# Substitutions in a nanobody against a Brevibacillus lipoyl-binding domain

The starting design was a nanobody set against a largely acidic patch on a lipoyl-binding domain-containing protein from Brevibacillus. All structures and outcomes described here were computed, and none was tested at the bench. Numbering runs sequentially along each chain and follows no antibody scheme.

Target: MVLKDEIIARLAGTIQQISCQTGEYVQEGETLFVLVSQEGETIPVISRVSGKVGELEVELGEDVIAGMILTVVYME

Starting nanobody: EVQLVESGGGLVQAGESLRLSCAASGSISNIRRMGWYRQPPGKQREGVAAIYSNGRTVYAESVKGRFAISKANAKNTVYLQMNSLRPEDTAVYYCKVVQLNRSYWGQGTQVTVSS

Here is the predicted structure of the unmutated complex.
């Protein structure tokens, strides 16, 4: 079983910035995405773990639904 | 490349139901998620619902409890069951398919809900 953490959008909004790439090693607390909420608030999406970034599931400018997966971080 | 064919749109009365279908064909390996977006008249396109390859679903808050997304993996088809329709659900509904490095959009199907 591969240890992984799914990085999800907690709110509906638009992907304003992608600050990571597939295969990159990231540290716990690192900002991976920036969302703009429907109310216009800028919300950083932070990795809760250190690990390797998997496939990006979203594109810059994409409208996302709360609960959508943005990427996965693999801890091995 | 992937071709998407949406169907099931139309004109209905408030409170009625519709079921949208979107069939994907062509180079359809490695589909990661399928979903529905809509563009109401004069507004920006917004997400409605999505379903992942493992069966996980997500819904916009405005449609929770009324809409249900599902898929038939053998046919690479995603469905949107829309119950208790309201005039504000009037929009062009688009299917989206996300593969490894690309996404594809359908041409859209009109849903009009009259009061």
């Amino acid at each position: 079983m591969v240890l992984k953490d799914e990085i999800i959008a907690r709110l509906a909004g638009t992907i304003q910035q992608i600050s990571c790439q597939t295969g990159e090693y990231v540290q716990e607390g690192e900002t991976l995405f920036v969302l703009v909420s429907q109310e216009g608030e800028t919300i950083p999406v932070i990795s809760r773990v250190s690990g390797k970034v998997g496939e990006l599931e979203v594109e810059l400018g994409e409208d996302v639904i709360a609960g959508m997966i943005l990427t996965v971080v693999y801890m091995e | 490349e992937v071709q998407l064919v949406e169907s099931g749109g139309g004109l209905v009365q408030a409170g009625e139901s519709l079921r949208l279908s979107c069939a994907a064909s062509g180079s359809i390996s490695n589909i990661r998620r399928m979903g529905w977006y809509r563009q109401p008249p004069g507004k920006q396109r917004e997400g409605v619902a999505a379903i992942y390859s493992n069966g996980r679903t997500v819904y916009a808050e405005s449609v929770k409890g009324r809409f249900a997304i599902s898929k038939a993996n053998a046919k690479n088809t995603v469905y949107l069951q829309m119950n208790s329709l309201r005039p504000e659900d009037t929009a062009v509904y688009y299917c989206k398919v996300v593969q490894l490095n690309r996404s594809y959009w359908g041409q859209g199907t009109q849903v009009t809900v009259s009061s």

Four basic binder residues made salt bridges to target glutamates: R32 to E57 and R33 to E62 from CDR1, R56 to E6 from CDR2, and K96 to E62 from CDR3. CDR2 also covered the target loop from I65 to I69, where binder V58 made nonpolar contacts and Y52 hydrogen-bonded to the I69 backbone. In CDR3, L100 lay against target E55 and S103 hydrogen-bonded to E59.

## R56Y

The R56Y variant had enhanced predicted binding and became the incumbent. Tyrosine gave up this CDR2 position's salt bridge to target E6, but kept the hydrogen bond to the G67 backbone and the contact with I69, and also lay against G67. A flat ring probably suits the exposed backbone of a glycine better than a flexible, charged chain does.

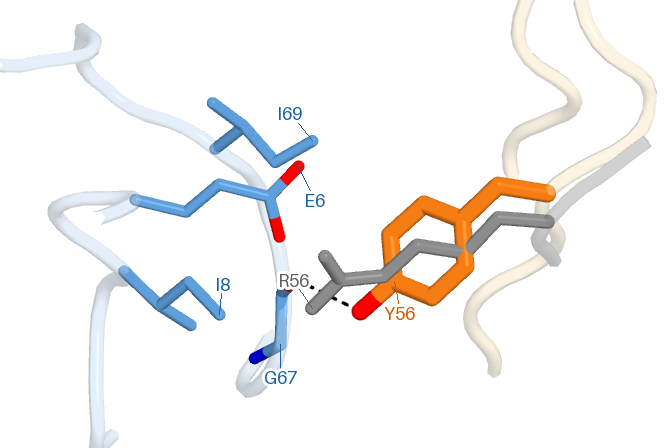
R56Y near target E6, I8, G67 and I69, with the old side chain in gray, the new one in orange and target residues in blue. In every panel, a dashed line is a polar contact in that particular model; a bond that most other predictions lack is treated as absent in the text.

## N101G

Once N101G went in, the incumbent was outperformed in predicted binding, and the substitution was carried forward. The CDR3 asparagine had only grazed target L56 and E59, and glycine likewise grazed E55 and L56. Elsewhere, binder R32 shifted from target E55 onto E57, and framework Y37 traded a hydrogen bond to the D63 backbone for one to E62. Glycine may have let the loop settle and the binder reseat.

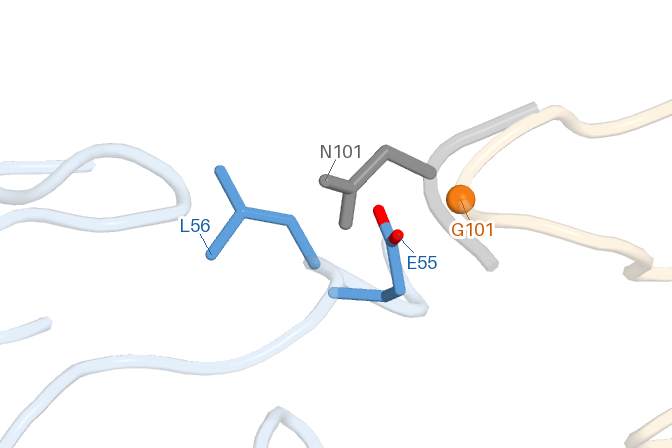
N101G near target E55 and L56, with the old binder laid onto the new pose.

## A50Y

Introduced into CDR2, A50Y severely impaired predicted binding. Alanine had just brushed target I65 and M68. Tyrosine pressed against M68, but binder R32 and V98 lost close contact with target E57, as did S103 with E59. The ring probably acted as a wedge.

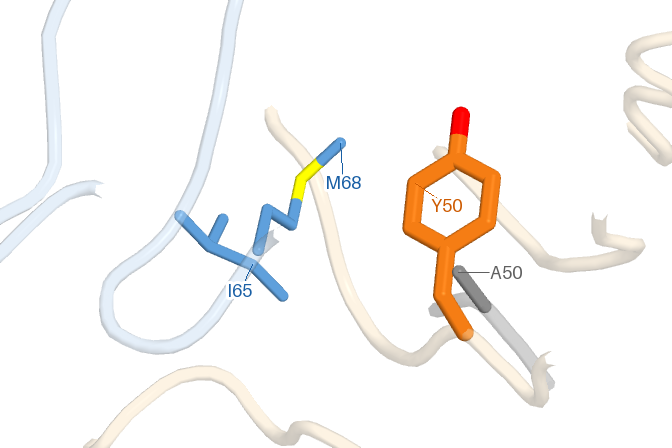
A50Y beside target I65 and M68.

## V58T

With V58T in the binder's CDR2, the modelled association deteriorated sharply. Threonine kept valine's contacts with target I65 and G67, reached M68 and hydrogen-bonded to the A66 backbone. However, binder Y37 moved from target E62 back to D63, and R32 loosened against E57. The new bond may not have repaid the cost of burying a hydroxyl on a greasy surface.

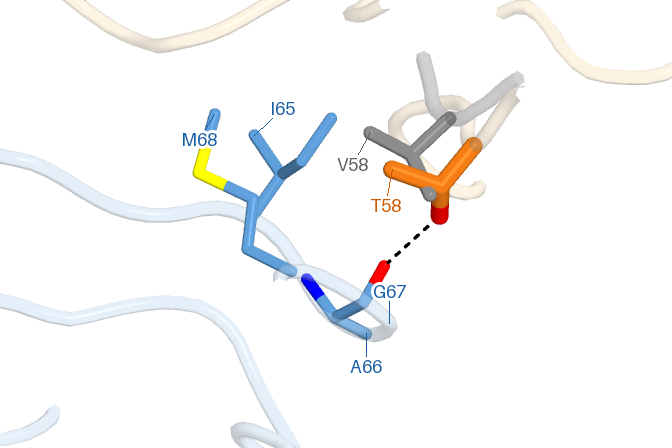
The binder's V58T beside target I65, A66, G67 and M68.

## Y52F

The main point about Y52F is that it greatly weakened the predicted interaction. Phenylalanine still lay against target I69 and also met M68, but lost the hydrogen bond to the I69 backbone. CDR3 contacts with target E57 and E59 went too, suggesting that this one CDR2 hydroxyl helped hold the wider interface in register.

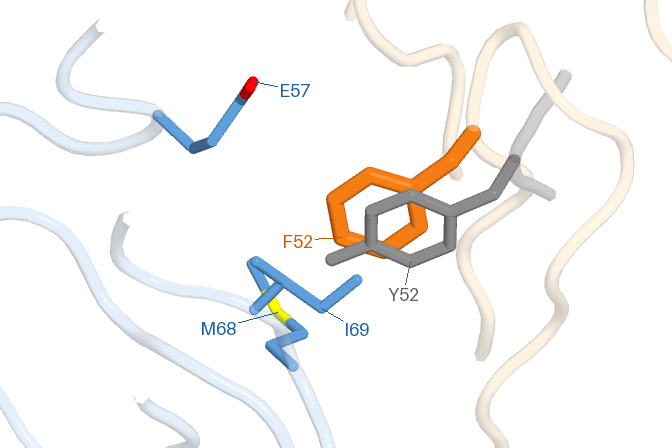
Y52F with target E57, M68 and I69.

## G101T

The G101T variant showed diminished predicted binding. Threonine only skimmed target E59, while binder Y37 lost its hold on E62 and the backbone of framework G47 lost a hydrogen bond to D63. This partly undid the rearrangement seen with glycine, perhaps because a branched side chain restricted the loop.

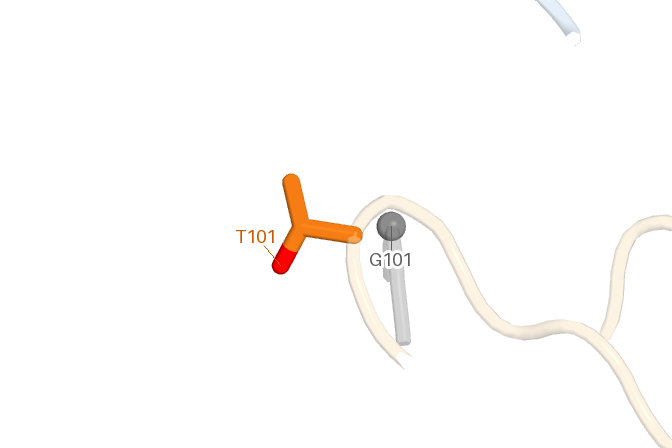
G101T with the old binder laid onto the new pose and no target residue near enough to draw.

## Y56F

Y56F roughly matched the incumbent in predicted binding and was not adopted. Phenylalanine lost the hydrogen bond to the target G67 backbone and touched that residue only lightly. The hydroxyl thus seemed dispensable here, and the earlier gain may have come from having a ring or from shedding arginine.

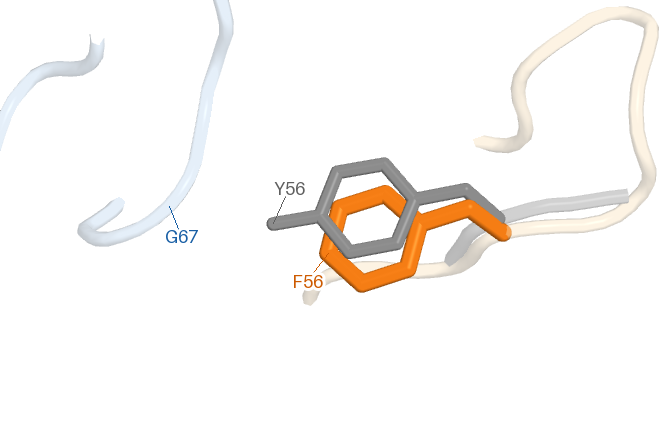
Y56F next to target G67.

## R33M

In CDR1, R33M improved predicted binding and joined R56Y+N101G in the incumbent. Arginine had made a salt bridge to target E62, a hydrogen bond to the E57 backbone and contact with M68, whereas methionine merely brushed M68. Its neighbors filled in: binder K96 took over the bond to the E57 backbone, and Y37 met M68. Two positive side chains may have been crowding a site that lysine served better alone.

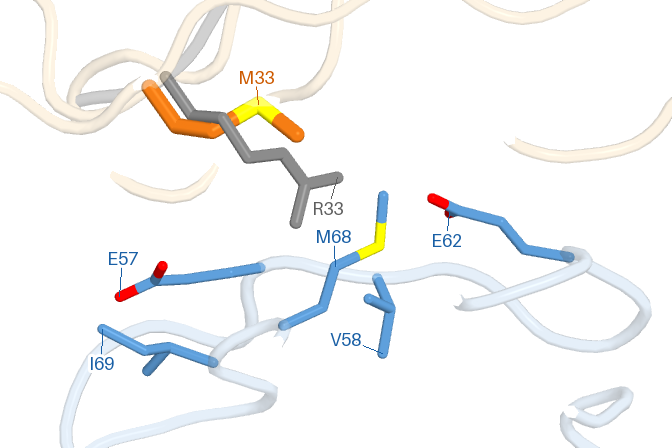
R33M with target E57, V58, E62, M68 and I69.

## Y52F on the M33 background

With Y52F in the new incumbent, predicted association fell away steeply. Tyrosine had still been bonded to the target I69 backbone, and without its hydroxyl the binder could not be placed reliably. That left no new contacts to interpret, but the outcome agreed with the earlier one.

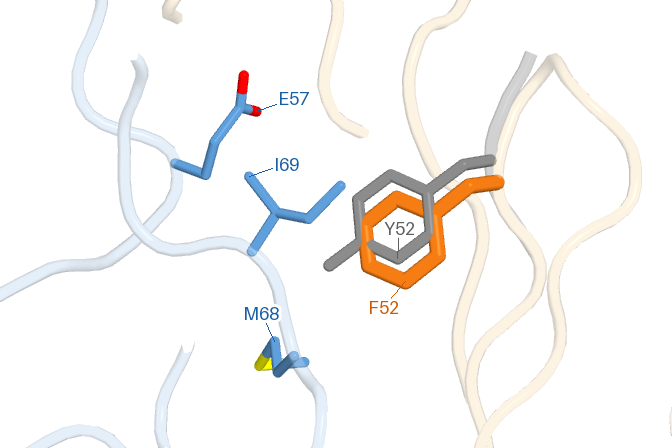
Y52F on the M33 background, with target E57, M68 and I69.

## G101F

What mattered about G101F was that it weakened the predicted interaction considerably. The ring made fuller contact with target E55 than glycine had, but binder R32 loosened against E57 and framework W105 lost its hydrogen bond to E59. Asparagine, threonine and phenylalanine had each fared worse than glycine, suggesting that this loop needed room or backbone freedom.

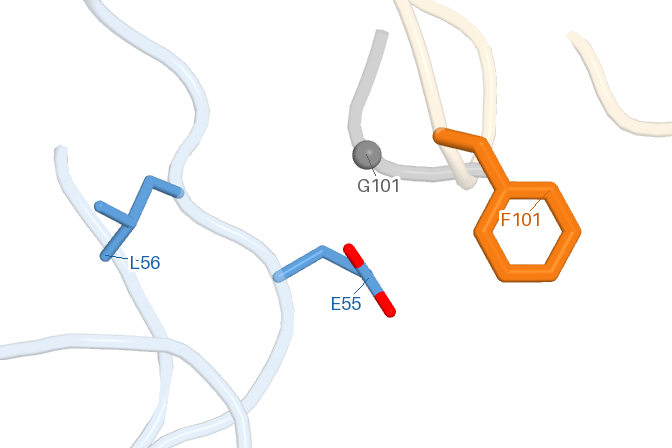
G101F near target E55 and L56.

## A50Y on the M33 background

This A50Y variant had greatly diminished predicted binding. Where alanine had grazed target M68, tyrosine lay against both I65 and M68, while binder Y37 lost contact with M68 and Y56 with G67. The losses differed from before, but again the ring seemed to displace useful neighbors.

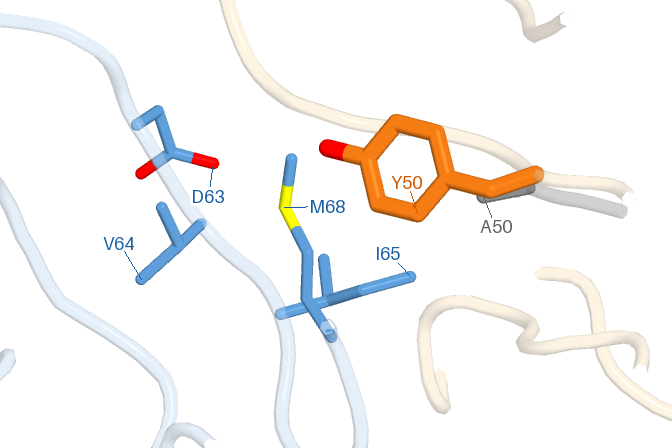
A50Y on the M33 background, with target D63, V64, I65 and M68.

## S103T

Against S103T, the incumbent remained the better predicted binder. Serine and threonine both rested against target E59 from CDR3, and nothing else was gained or lost, so the contacts did not explain the drop.

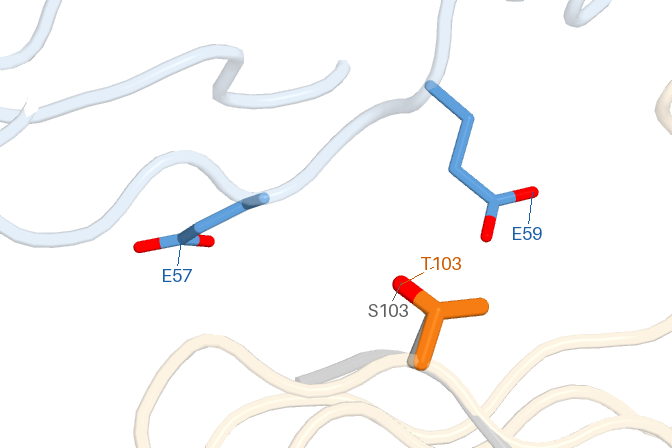
S103T near target E57 and E59.

## K96Y

Placed in CDR3, K96Y badly impaired predicted binding, and no dependable arrangement of the complex emerged. Lysine had tied the target E57 backbone to E62 through a hydrogen bond and a salt bridge. With R33 already gone, tyrosine probably took away the remaining countercharge for E62, besides adding a bulky ring.

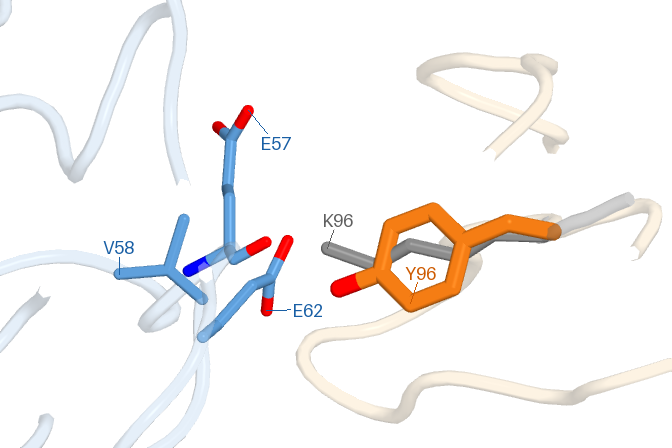
K96Y with target E57, V58 and E62, the variant laid onto the earlier design's pose.

## R32A

With R32A, the modelled association seemed to deteriorate. The CDR1 arginine had lain along target E57 and formed a salt bridge with it. Alanine scarcely reached that residue, so the loss could have reflected charge, size or both.

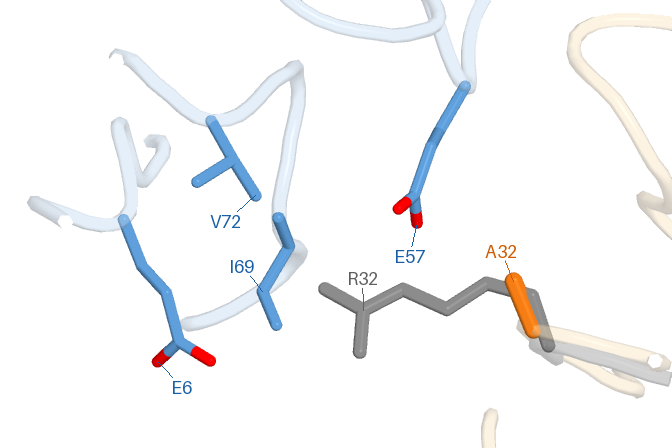
R32A with target E6, E57, I69 and V72.

## R32Y

The thing to know about R32Y is that it weakened the predicted interaction. Tyrosine kept close contact with target E57 but could not form the salt bridge. Taken with alanine, this pointed to charge as arginine's main contribution.

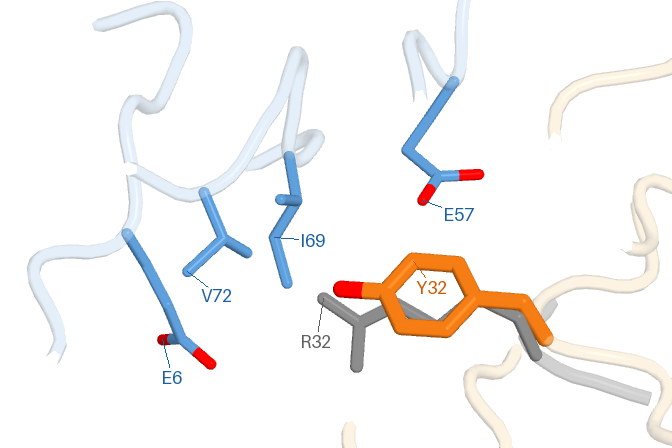
R32Y with target E6, E57, I69 and V72.

## V98R

The V98R variant showed heavily diminished predicted binding. The CDR3 valine had simply rested against target E57, and arginine added a salt bridge to it and a hydrogen bond to the L56 backbone. Meanwhile binder R32 lost close contact with E57, Y37 loosened against E62, and W105 lost its bond to E59. A second arginine at E57 probably competed with the first and disturbed the fit.

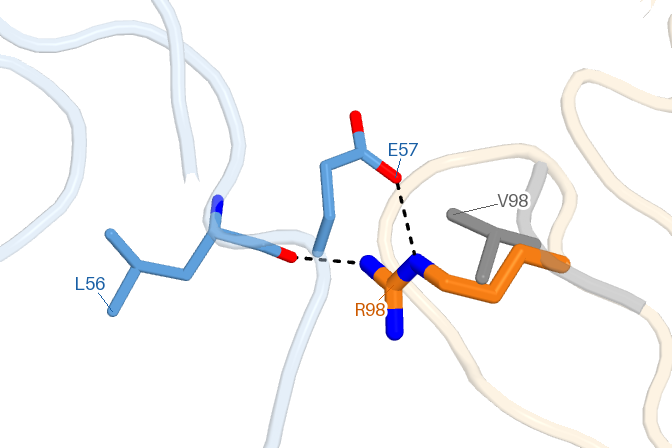
V98R beside target L56 and E57.

## What this target wants from a binder

The best design was R33M+R56Y+N101G, predicted to bind far better than the start and modelled with a confident interface.

Final nanobody: EVQLVESGGGLVQAGESLRLSCAASGSISNIRMMGWYRQPPGKQREGVAAIYSNGYTVYAESVKGRFAISKANAKNTVYLQMNSLRPEDTAVYYCKVVQLGRSYWGQGTQVTVSS

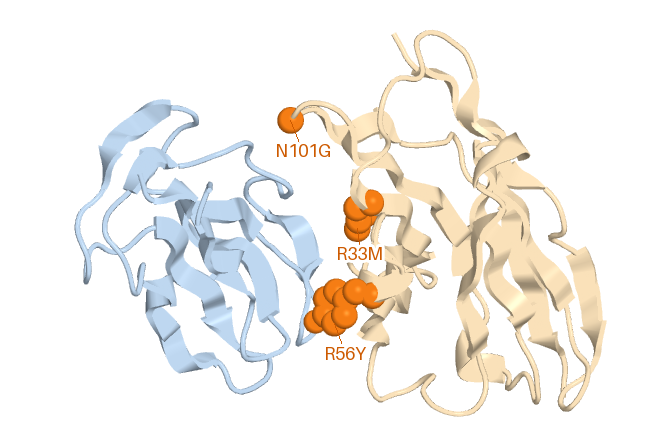
The final complex, with the target in pale blue, the binder in pale orange and the side chains that differ from the start as orange spheres.

On the acidic stretch, the predictions favored one positive partner each for target E57 and E62, supplied by binder R32 and K96, with uncharged methionine at 33 and valine at 98 nearby. Binder S103 lay against target E59 and did better than threonine. Framework Y37, G47 and W105 hydrogen-bonded to target E62, D63 and E59 respectively, though none of the three was varied.

Against the target's I65 to I69 loop, the predictions favored a binder tyrosine at 52, whose hydroxyl could reach the backbone, either tyrosine or phenylalanine at 56, and nonpolar valine at 58. They also preferred alanine at 50 and glycine at 101.

They argued against bulk at binder positions 50 and 101, a hydroxyl at 58, removing the charge at 32 or 96, and crowding more arginines around glutamates that already had partners. Several variants gained local contacts and still lost predicted affinity, so a new contact is best judged alongside what it displaces.